Researcher: The target is a type II toxin-antitoxin system HicA family toxin from Hyphomicrobiales.

Its sequence is: MAGKVPLLEQMRRNPRADWTIDDIARLCTEHQIELETPSRGSHYKAISPHIAGHLTIPAARPIKTPYIRSLVMMIDVHLELRRQASLGD

The starting minibinder is: MSEYERLNILFGRKAKEAAKELGGDDKDEISMMAFYYHLHYAKYSSKNTSLEEIIKMGTEEIRSFY

Predicted starting complex, target first:
Amino acid sequence: MAGKVPLLEQMRRNPRADWTIDDIARLCTEHQIELETPSRGSHYKAISPHIAGHLTIPAARPIKTPYIRSLVMMIDVHLELRRQASLGD
Amino acid sequence: MSEYERLNILFGRKAKEAAKELGGDDKDEISMMAFYYHLHYAKYSSKNTSLEEIIKMGTEEIRSFY
């Protein structure tokens, strides 16, 4: 897979791109982040079992850059904490 | 009061301060900033990084968004 850039790295390198909620949903599924669909409106919630709280993402297009940056960091932290939990003994 | 509840109060206050400094009062952005402080805490608290430094790093990165 040399030369293929993972979606997480694509968002990290270019958070200003025109990312969609479908892109966010794919990324969340790939990394086992729960993404709660709002019953009304456009406010999605990203939830990790390893991190208290949630990230609220207003997904009206275009999705604003700070939320993409925050999601990338959330996934980075989620993956690190998951790795630590798997190494616990 | 739990440690999360104490941190949530602190990070909420810091998020409001950061938003005010940037000229904003958008509740969605303030909530995202507060969560961003929690992410920095989760990442760095085990690495001998003081709470003050964690807040400073989070604030500097928030400023870079705007």
């Amino acid at each position: 897979m040399a030369g293929k850039v993972p979606l997480l790295e694509q968002m990290r390198r270019n958070p200003r791109a025109d990312w969609t909620i479908d892109d966010i949903a794919r990324l969340c599924t790939e990394h086992q982040i729960e993404l709660e669909t709002p019953s009304r409106g456009s406010h999605y919630k990203a939830i990790s079992p390893h991190i208290a709280g949630h990230l609220t993402i207003p997904a009206a297009r275009p999705i604003k850059t700070p939320y993409i940056r925050s999601l990338v960091m959330m996934i980075d932290v989620h993956l690190e904490l998951r790795r630590q939990a798997s190494l616990g003994d | 009061m739990s440690e999360y509840e104490r941190l949530n109060i602190l990070f909420g206050r810091k998020a409001k301060e950061a938003a005010k400094e940037l000229g904003g009062d958008d509740k969605d952005e303030i909530s995202m900033m507060a969560f961003y402080y929690h992410l920095h805490y989760a990442k760095y608290s085990s690495k001998n990084t003081s709470l003050e430094e964690i807040i400073k790093m989070g604030t500097e990165e928030i400023r870079s968004f705007y």

Modeller: All structures and effects on binding here are computational predictions, not measurements.

Researcher: What happens with glutamate in place of the binder's Met32?

Modeller: It is predicted to be strongly deleterious. Met32, on helix 2, lies against the target's Leu55, Tyr67 and Ser70. Glutamate keeps Tyr67 and hydrogen-bonds to Ser70, but loses Leu55. The new bond probably cannot repay the cost of putting a charge into a largely nonpolar site. The starting design remains the parent sequence.

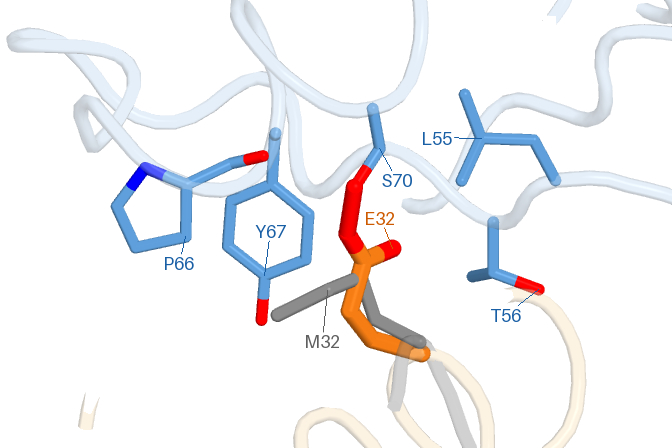
Glutamate (orange) in place of the binder's Met32 (gray), with target residues including Leu55, Tyr67 and Ser70 in blue. Throughout, dashed lines are the polar contacts of just the one model drawn; some don't hold up in repeat predictions, and the text doesn't count them.

Researcher: And phenylalanine in place of His40, further along that helix?

Modeller: Computed binding is about the same. Either ring rests on the target's Met73, so the more hydrophobic one finds no new partner. Elsewhere, the binder's Met32 loses touch with the target's Leu55. Histidine stays.

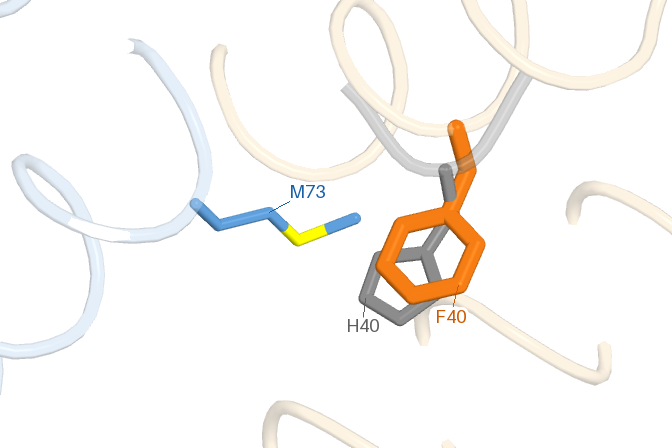
Phenylalanine in place of the binder's His40, beside the target's Met73.

Researcher: On helix 1 of the binder, what does phenylalanine in place of Tyr4 do?

Modeller: This mutation is predicted to be neutral and is not kept. Both side chains touch Ala52 in a target loop, which suggests that the tyrosine hydroxyl contributes little.

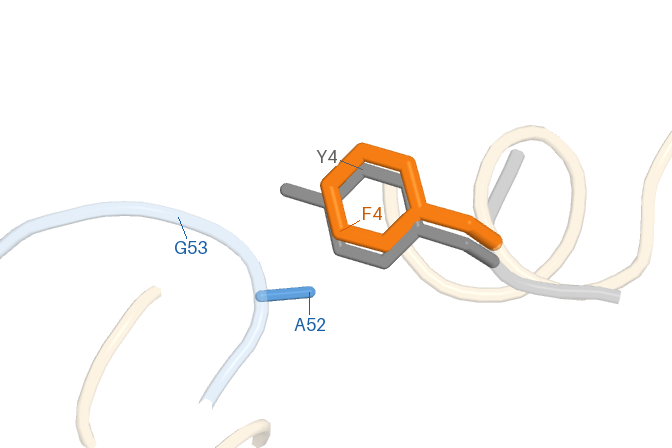
Phenylalanine in place of the binder's Tyr4, with the target's Ala52 and Gly53.

Researcher: How does valine in place of the binder's Met32 fare?

Modeller: Computed binding holds roughly level, so methionine stays. Valine gives up the target's Leu55 and Ser70, keeps Tyr67 and picks up Pro66. A shorter nonpolar side chain seems adequate, which points to charge, more than the lost Leu55 contact, as glutamate's problem.

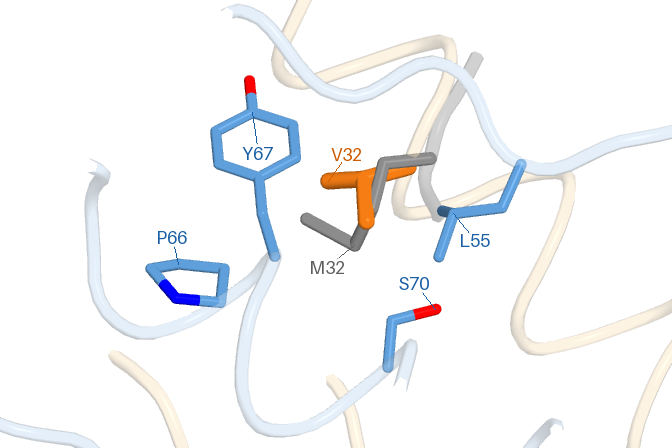
Valine in place of the binder's Met32, with the target's Leu55, Pro66, Tyr67 and Ser70.

Researcher: What about isoleucine in place of Phe65, on the binder's helix 3?

Modeller: The prediction is neutral. Isoleucine covers the target's Pro66 and Arg69 as phenylalanine does, so an aromatic ring appears unnecessary. The binder's Tyr36 gains hydrogen bonding to the target's Ser70, while the binder's Met32 comes away from the target's Leu55. The parent sequence is unchanged.

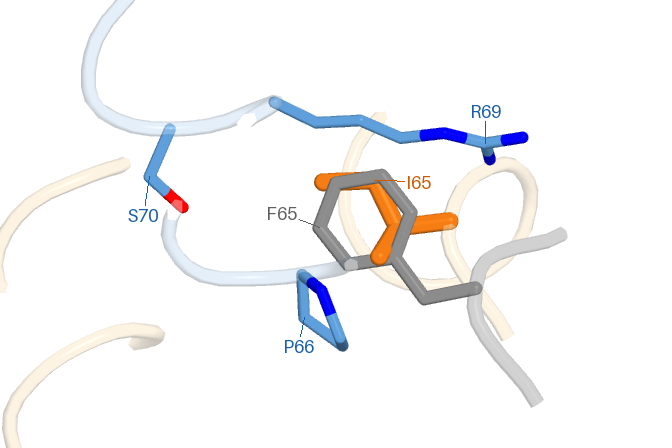
Isoleucine in place of the binder's Phe65, with the target's Pro66, Arg69 and Ser70.

Researcher: Suppose the binder has phenylalanine in place of Leu39, on helix 2.

Modeller: Computed binding goes down sharply, and the candidate is dropped. Leucine sits in a hydrophobic patch formed by the target's Ile51, Met73, Met74 and Val77. Phenylalanine keeps all but Ile51, and nearby contacts shift: the target's Met73, for instance, loses the binder's His40 and gains its Glu61. The rigid ring may be too bulky for this patch.

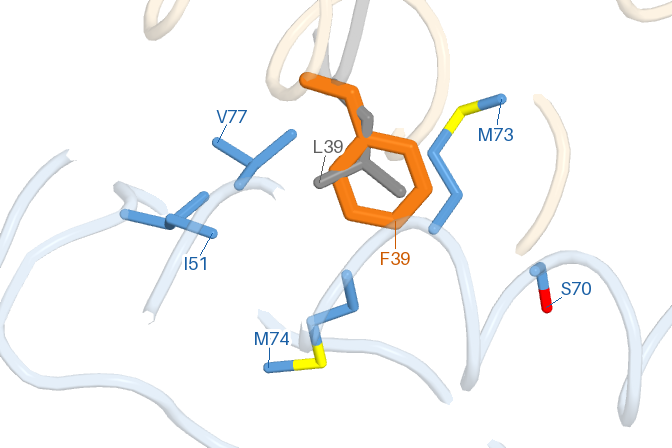
Phenylalanine in place of the binder's Leu39, with target residues including Ile51, Met73, Met74 and Val77.

Researcher: And lysine in place of that same Leu39?

Modeller: It too is predicted to be strongly deleterious and is set aside. Lysine reaches the target's Met73 and Val77 but loses Ile51 and Met74, and the binder's Glu29 loses a backbone hydrogen bond with the target's Tyr67. New hydrogen bonds from the binder's Ser31 and Tyr36 do not rescue it. Burying a charge among hydrophobic side chains is the likely cost.

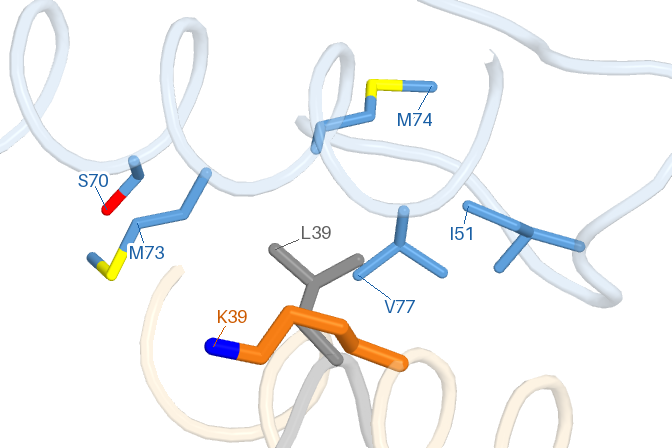
Lysine in place of the binder's Leu39, with target residues including Ile51, Met73, Met74 and Val77.

Researcher: What comes of arginine in place of the binder's Tyr4?

Modeller: Computed binding goes down, so tyrosine stays. Arginine only grazes the target's Ala52, where the ring lies snugly, and the binder's Met32 loses the target's Leu55. That second change also appears in neutral candidates, so the long, positively charged side chain may itself be unwelcome here.

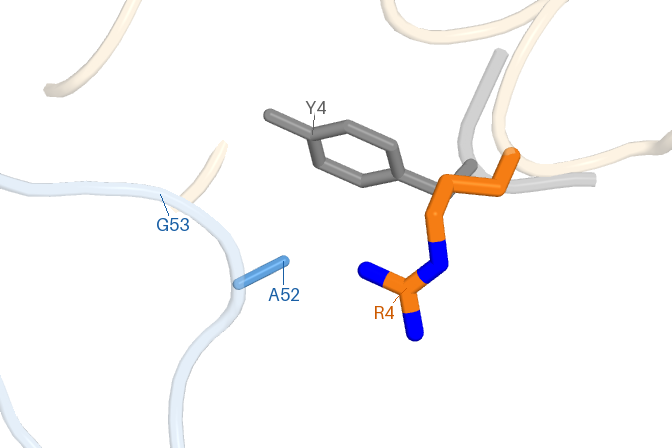
Arginine in place of the binder's Tyr4, with the target's Ala52 and Gly53.

Researcher: How about tyrosine in place of the binder's Met32?

Modeller: That is predicted to be deleterious and is not carried forward. Tyrosine touches the target's Pro66 and Tyr67 and leaves Leu55 and Ser70, just as valine does. Here, though, the backbone hydrogen bond between the binder's Glu29 and the target's Tyr67 also disappears. The large ring perhaps keeps helix 2 from seating closely.

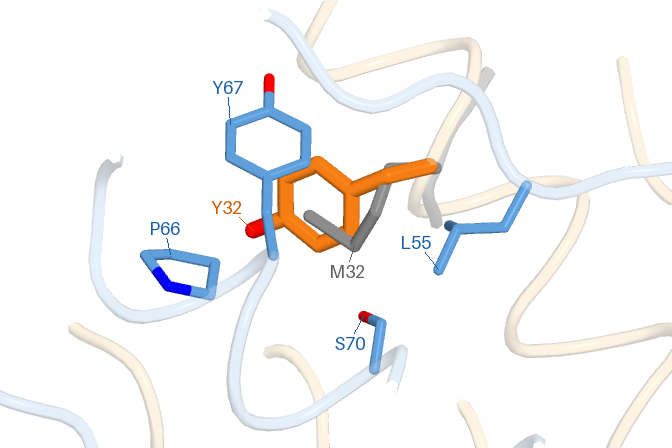
Tyrosine in place of the binder's Met32, with the target's Leu55, Pro66, Tyr67 and Ser70.

Researcher: What does isoleucine in place of the binder's Leu39 do?

Modeller: It is predicted to be beneficial, and this candidate becomes the parent sequence. Isoleucine holds the target's Met73, Met74 and Val77. It lets go of the target's Ile51, which the binder's Ala42 now meets. Isoleucine matches leucine in size and nonpolar character but branches nearer the backbone, which may let the helix settle better. Phenylalanine and lysine lose Ile51 too, so that loss alone cannot explain their outcomes.

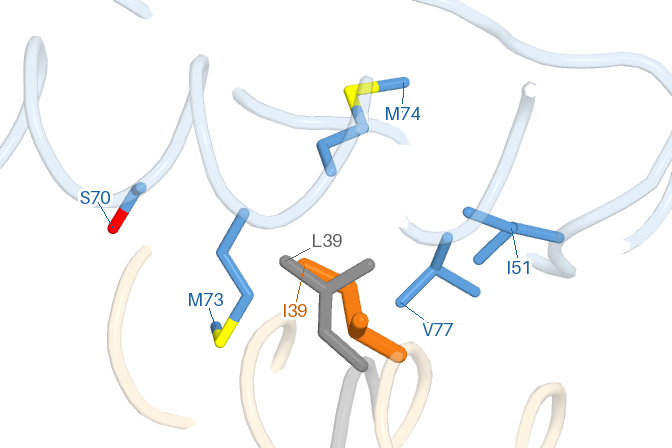
Isoleucine in place of the binder's Leu39, with target residues including Ile51, Met73, Met74 and Val77.

Researcher: On that parent sequence, what about alanine in place of Glu61, in helix 3?

Modeller: Computed binding hardly moves, and glutamate stays. Glu61 leans on the target's Met73, which alanine scarcely reaches, so this contact seems to carry little weight.

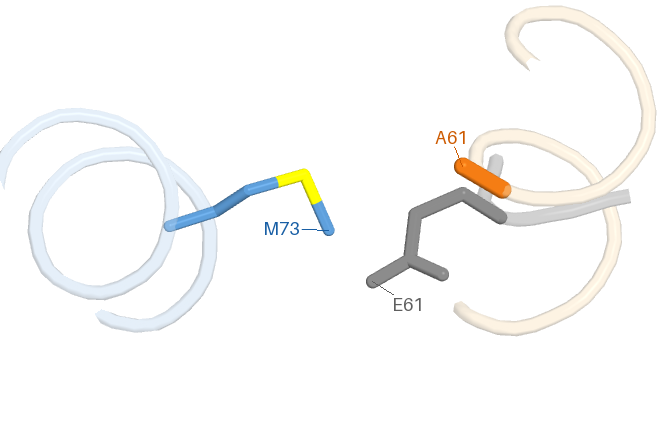
Alanine in place of the binder's Glu61, with the target's Met73.

Researcher: And serine in place of Asp28, early in the binder's helix 2?

Modeller: The mutation is predicted to be deleterious. Aspartate hydrogen-bonds to the target's His43, nestles against His43 and Pro58, and shares a backbone hydrogen bond with Tyr67. Serine retains only the hydrogen bond to His43. The carboxylate's reach and charge probably suit this spot better than a short hydroxyl, and aspartate is retained.

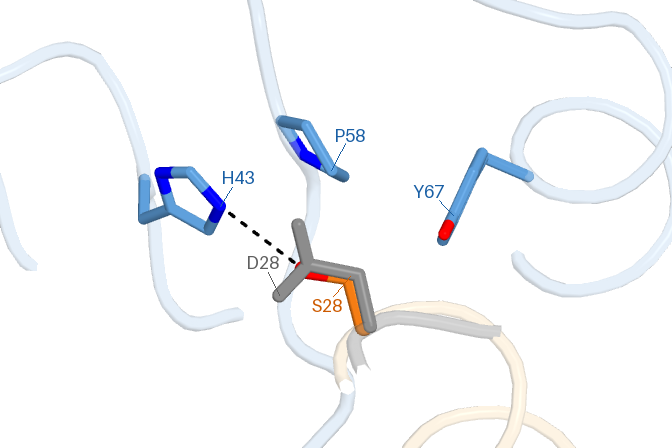
Serine in place of the binder's Asp28, with the target's His43, Pro58 and Tyr67.

Researcher: What is the effect of asparagine in place of the binder's Lys43?

Modeller: Computed binding goes down, so lysine stays. Both residues touch the target's Val77 from helix 2, and the contacts do not explain the difference. Losing the positive charge could matter, as could asparagine's weaker tendency to form a helix.

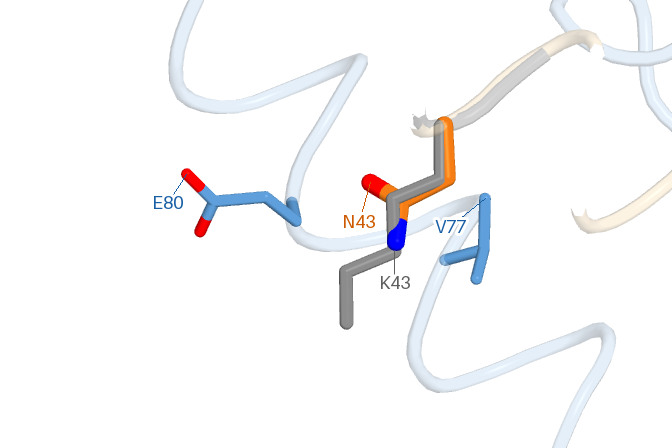
Asparagine in place of the binder's Lys43, with the target's Val77 and Glu80.

Researcher: How does lysine in place of Arg63, on the binder's helix 3, compare?

Modeller: Computed binding goes up, and Lys63 joins Ile39 in the parent sequence. Neither arginine nor lysine makes a lasting contact with the target here, and both are positively charged, so the interface offers no explanation for the gain.

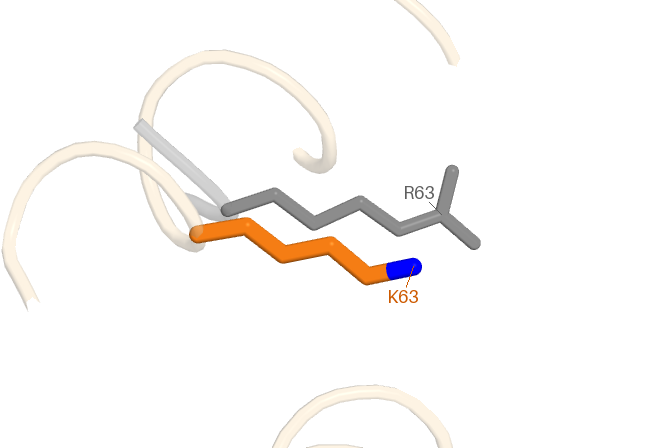
Lysine in place of the binder's Arg63, with no target residue near enough to be drawn.

Researcher: What happens now with lysine in place of the binder's Ile39?

Modeller: It is predicted to be strongly deleterious, and isoleucine stays. Lysine keeps the target's Met73 and Val77 but loses Met74. The binder also loses the contacts of its Phe35 with the target's Gly53 and its Lys43 with the target's Val77, along with a salt bridge from its Lys47 to the target's Glu80. New contacts from the binder's Tyr36 and His38 do not compensate. Again, this patch appears to reject a positive charge.

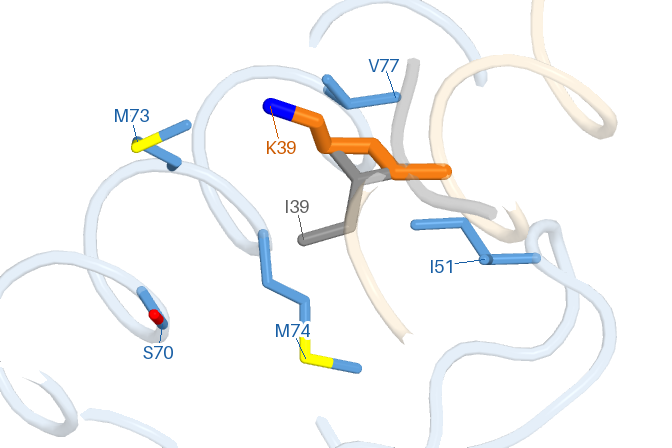
Lysine in place of the binder's Ile39, with target residues including Met73, Met74 and Val77.

Researcher: And valine in place of Tyr36, on the binder's helix 2?

Modeller: This one is predicted to be beneficial and enters the parent sequence. Tyrosine touches the target's Ser70 and Met73, while valine touches only Met73. However, the binder's Ile39 now reaches the target's Ile51, and the binder's His40 and Glu61 close in on Met73, although its Met32 loses the target's Pro66. A compact side chain may give its neighbours room to fit more closely.

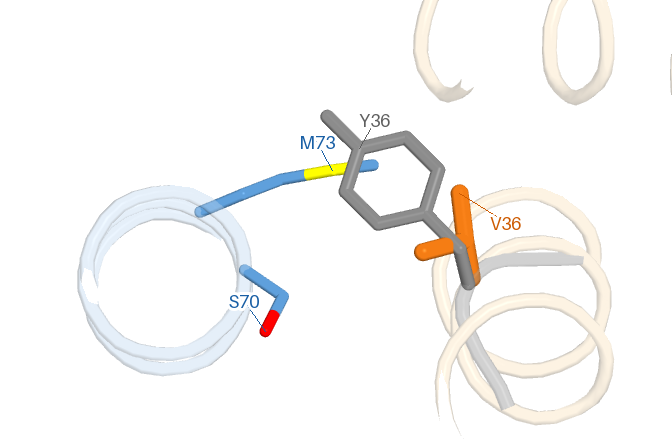
Valine in place of the binder's Tyr36, with the target's Ser70 and Met73.

Researcher: What about glutamate in place of the binder's Tyr4?

Modeller: It is predicted to be neutral and is not adopted. Glutamate gives up the target's Ala52 and finds no consistent partner, so that contact looks dispensable. Arginine's penalty may therefore come from its positive charge or length, though the two mutations sit in different parent sequences.

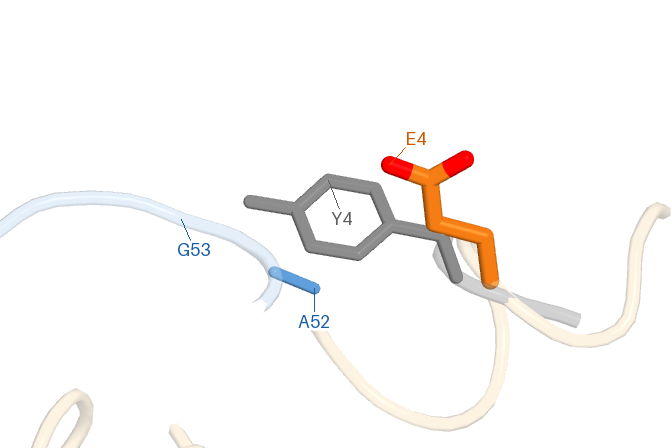
Glutamate in place of the binder's Tyr4, with the target's Ala52 and Gly53.

Researcher: How does aspartate in place of the binder's Glu61 fare?

Modeller: Computed binding is essentially unchanged, so glutamate stays. The shorter acid still touches the target's Met73, which gains the binder's Phe65 as a neighbour and loses its Val36. Together with alanine, this suggests a tolerant position.

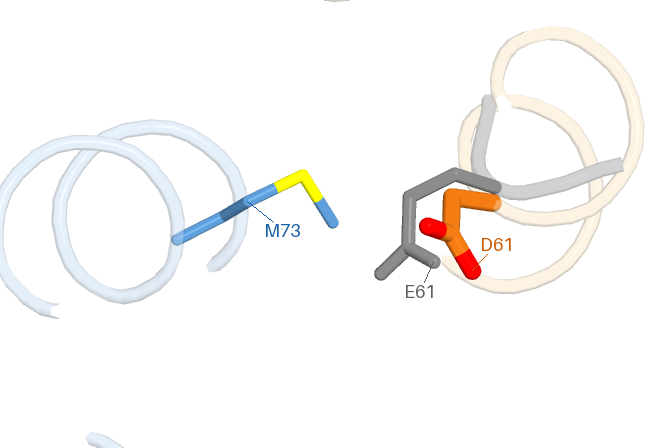
Aspartate in place of the binder's Glu61, with the target's Met73.

Researcher: What does histidine in place of Phe35, on the binder's helix 2, do?

Modeller: The predicted effect is neutral. Phenylalanine spreads across the target's Ile51, Gly53, His54, Leu55 and Met74. Histidine keeps all but Ile51 and hydrogen-bonds to the backbone of the target's Ala52, while the binder's Glu29, Met32 and Phe65 add contacts. These gains may offset a less hydrophobic ring. Phenylalanine stays.

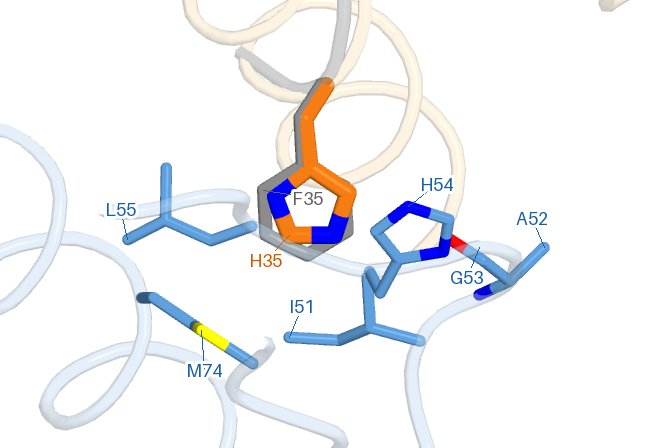
Histidine in place of the binder's Phe35, with the target's Ile51, Ala52, Gly53, His54, Leu55 and Met74.

Researcher: Which candidate ranks best overall?

Modeller: The one with valine in place of Tyr36, isoleucine in place of Leu39 and lysine in place of Arg63. Its computed binding is far better than the starting design's, and its interface is predicted with confidence.

Its sequence is: MSEYERLNILFGRKAKEAAKELGGDDKDEISMMAFVYHIHYAKYSSKNTSLEEIIKMGTEEIKSFY

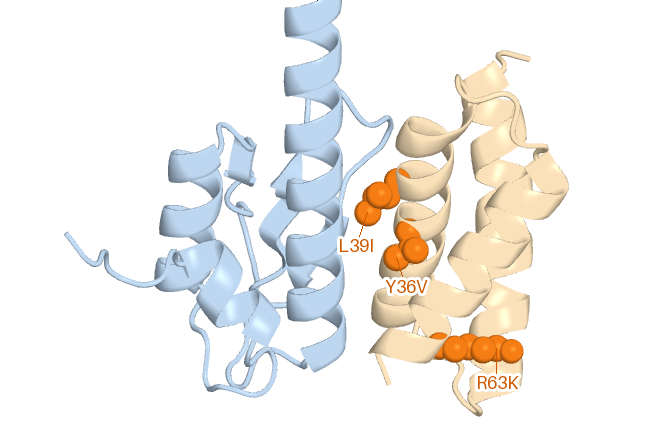
The final complex, with the target in pale blue, the binder in pale orange and the side chains that differ from the start as orange spheres.

Researcher: So what does this target want from a binder?

Modeller: The predictions favor a helix that lays modestly sized nonpolar side chains against the target's hydrophobic face. Binder position 39 is especially selective. Facing the target's Ile51, Met73, Met74 and Val77, isoleucine ranks above leucine, with phenylalanine and lysine far below. At binder position 36, valine is preferred to tyrosine. Position 32 accepts methionine or valine beside the target's Tyr67, and position 35 accepts a phenylalanine or histidine ring over the target's Gly53 to Leu55.

Around that core, the predictions favor aspartate over serine at binder position 28, next to the target's His43, and lysine over asparagine at binder position 43. The binder's Lys47 pairs with the target's Glu80 in the model, though no mutation isolates its value. Lysine is preferred at binder position 63 for no evident reason, while positions 4, 40, 61 and 65 allow some variation.

The choices to avoid in the binder, by these predictions, are glutamate or tyrosine at 32, lysine or phenylalanine at 39, and arginine at 4. In the core, size and nonpolar fit appear to count for more than added hydrogen bonds.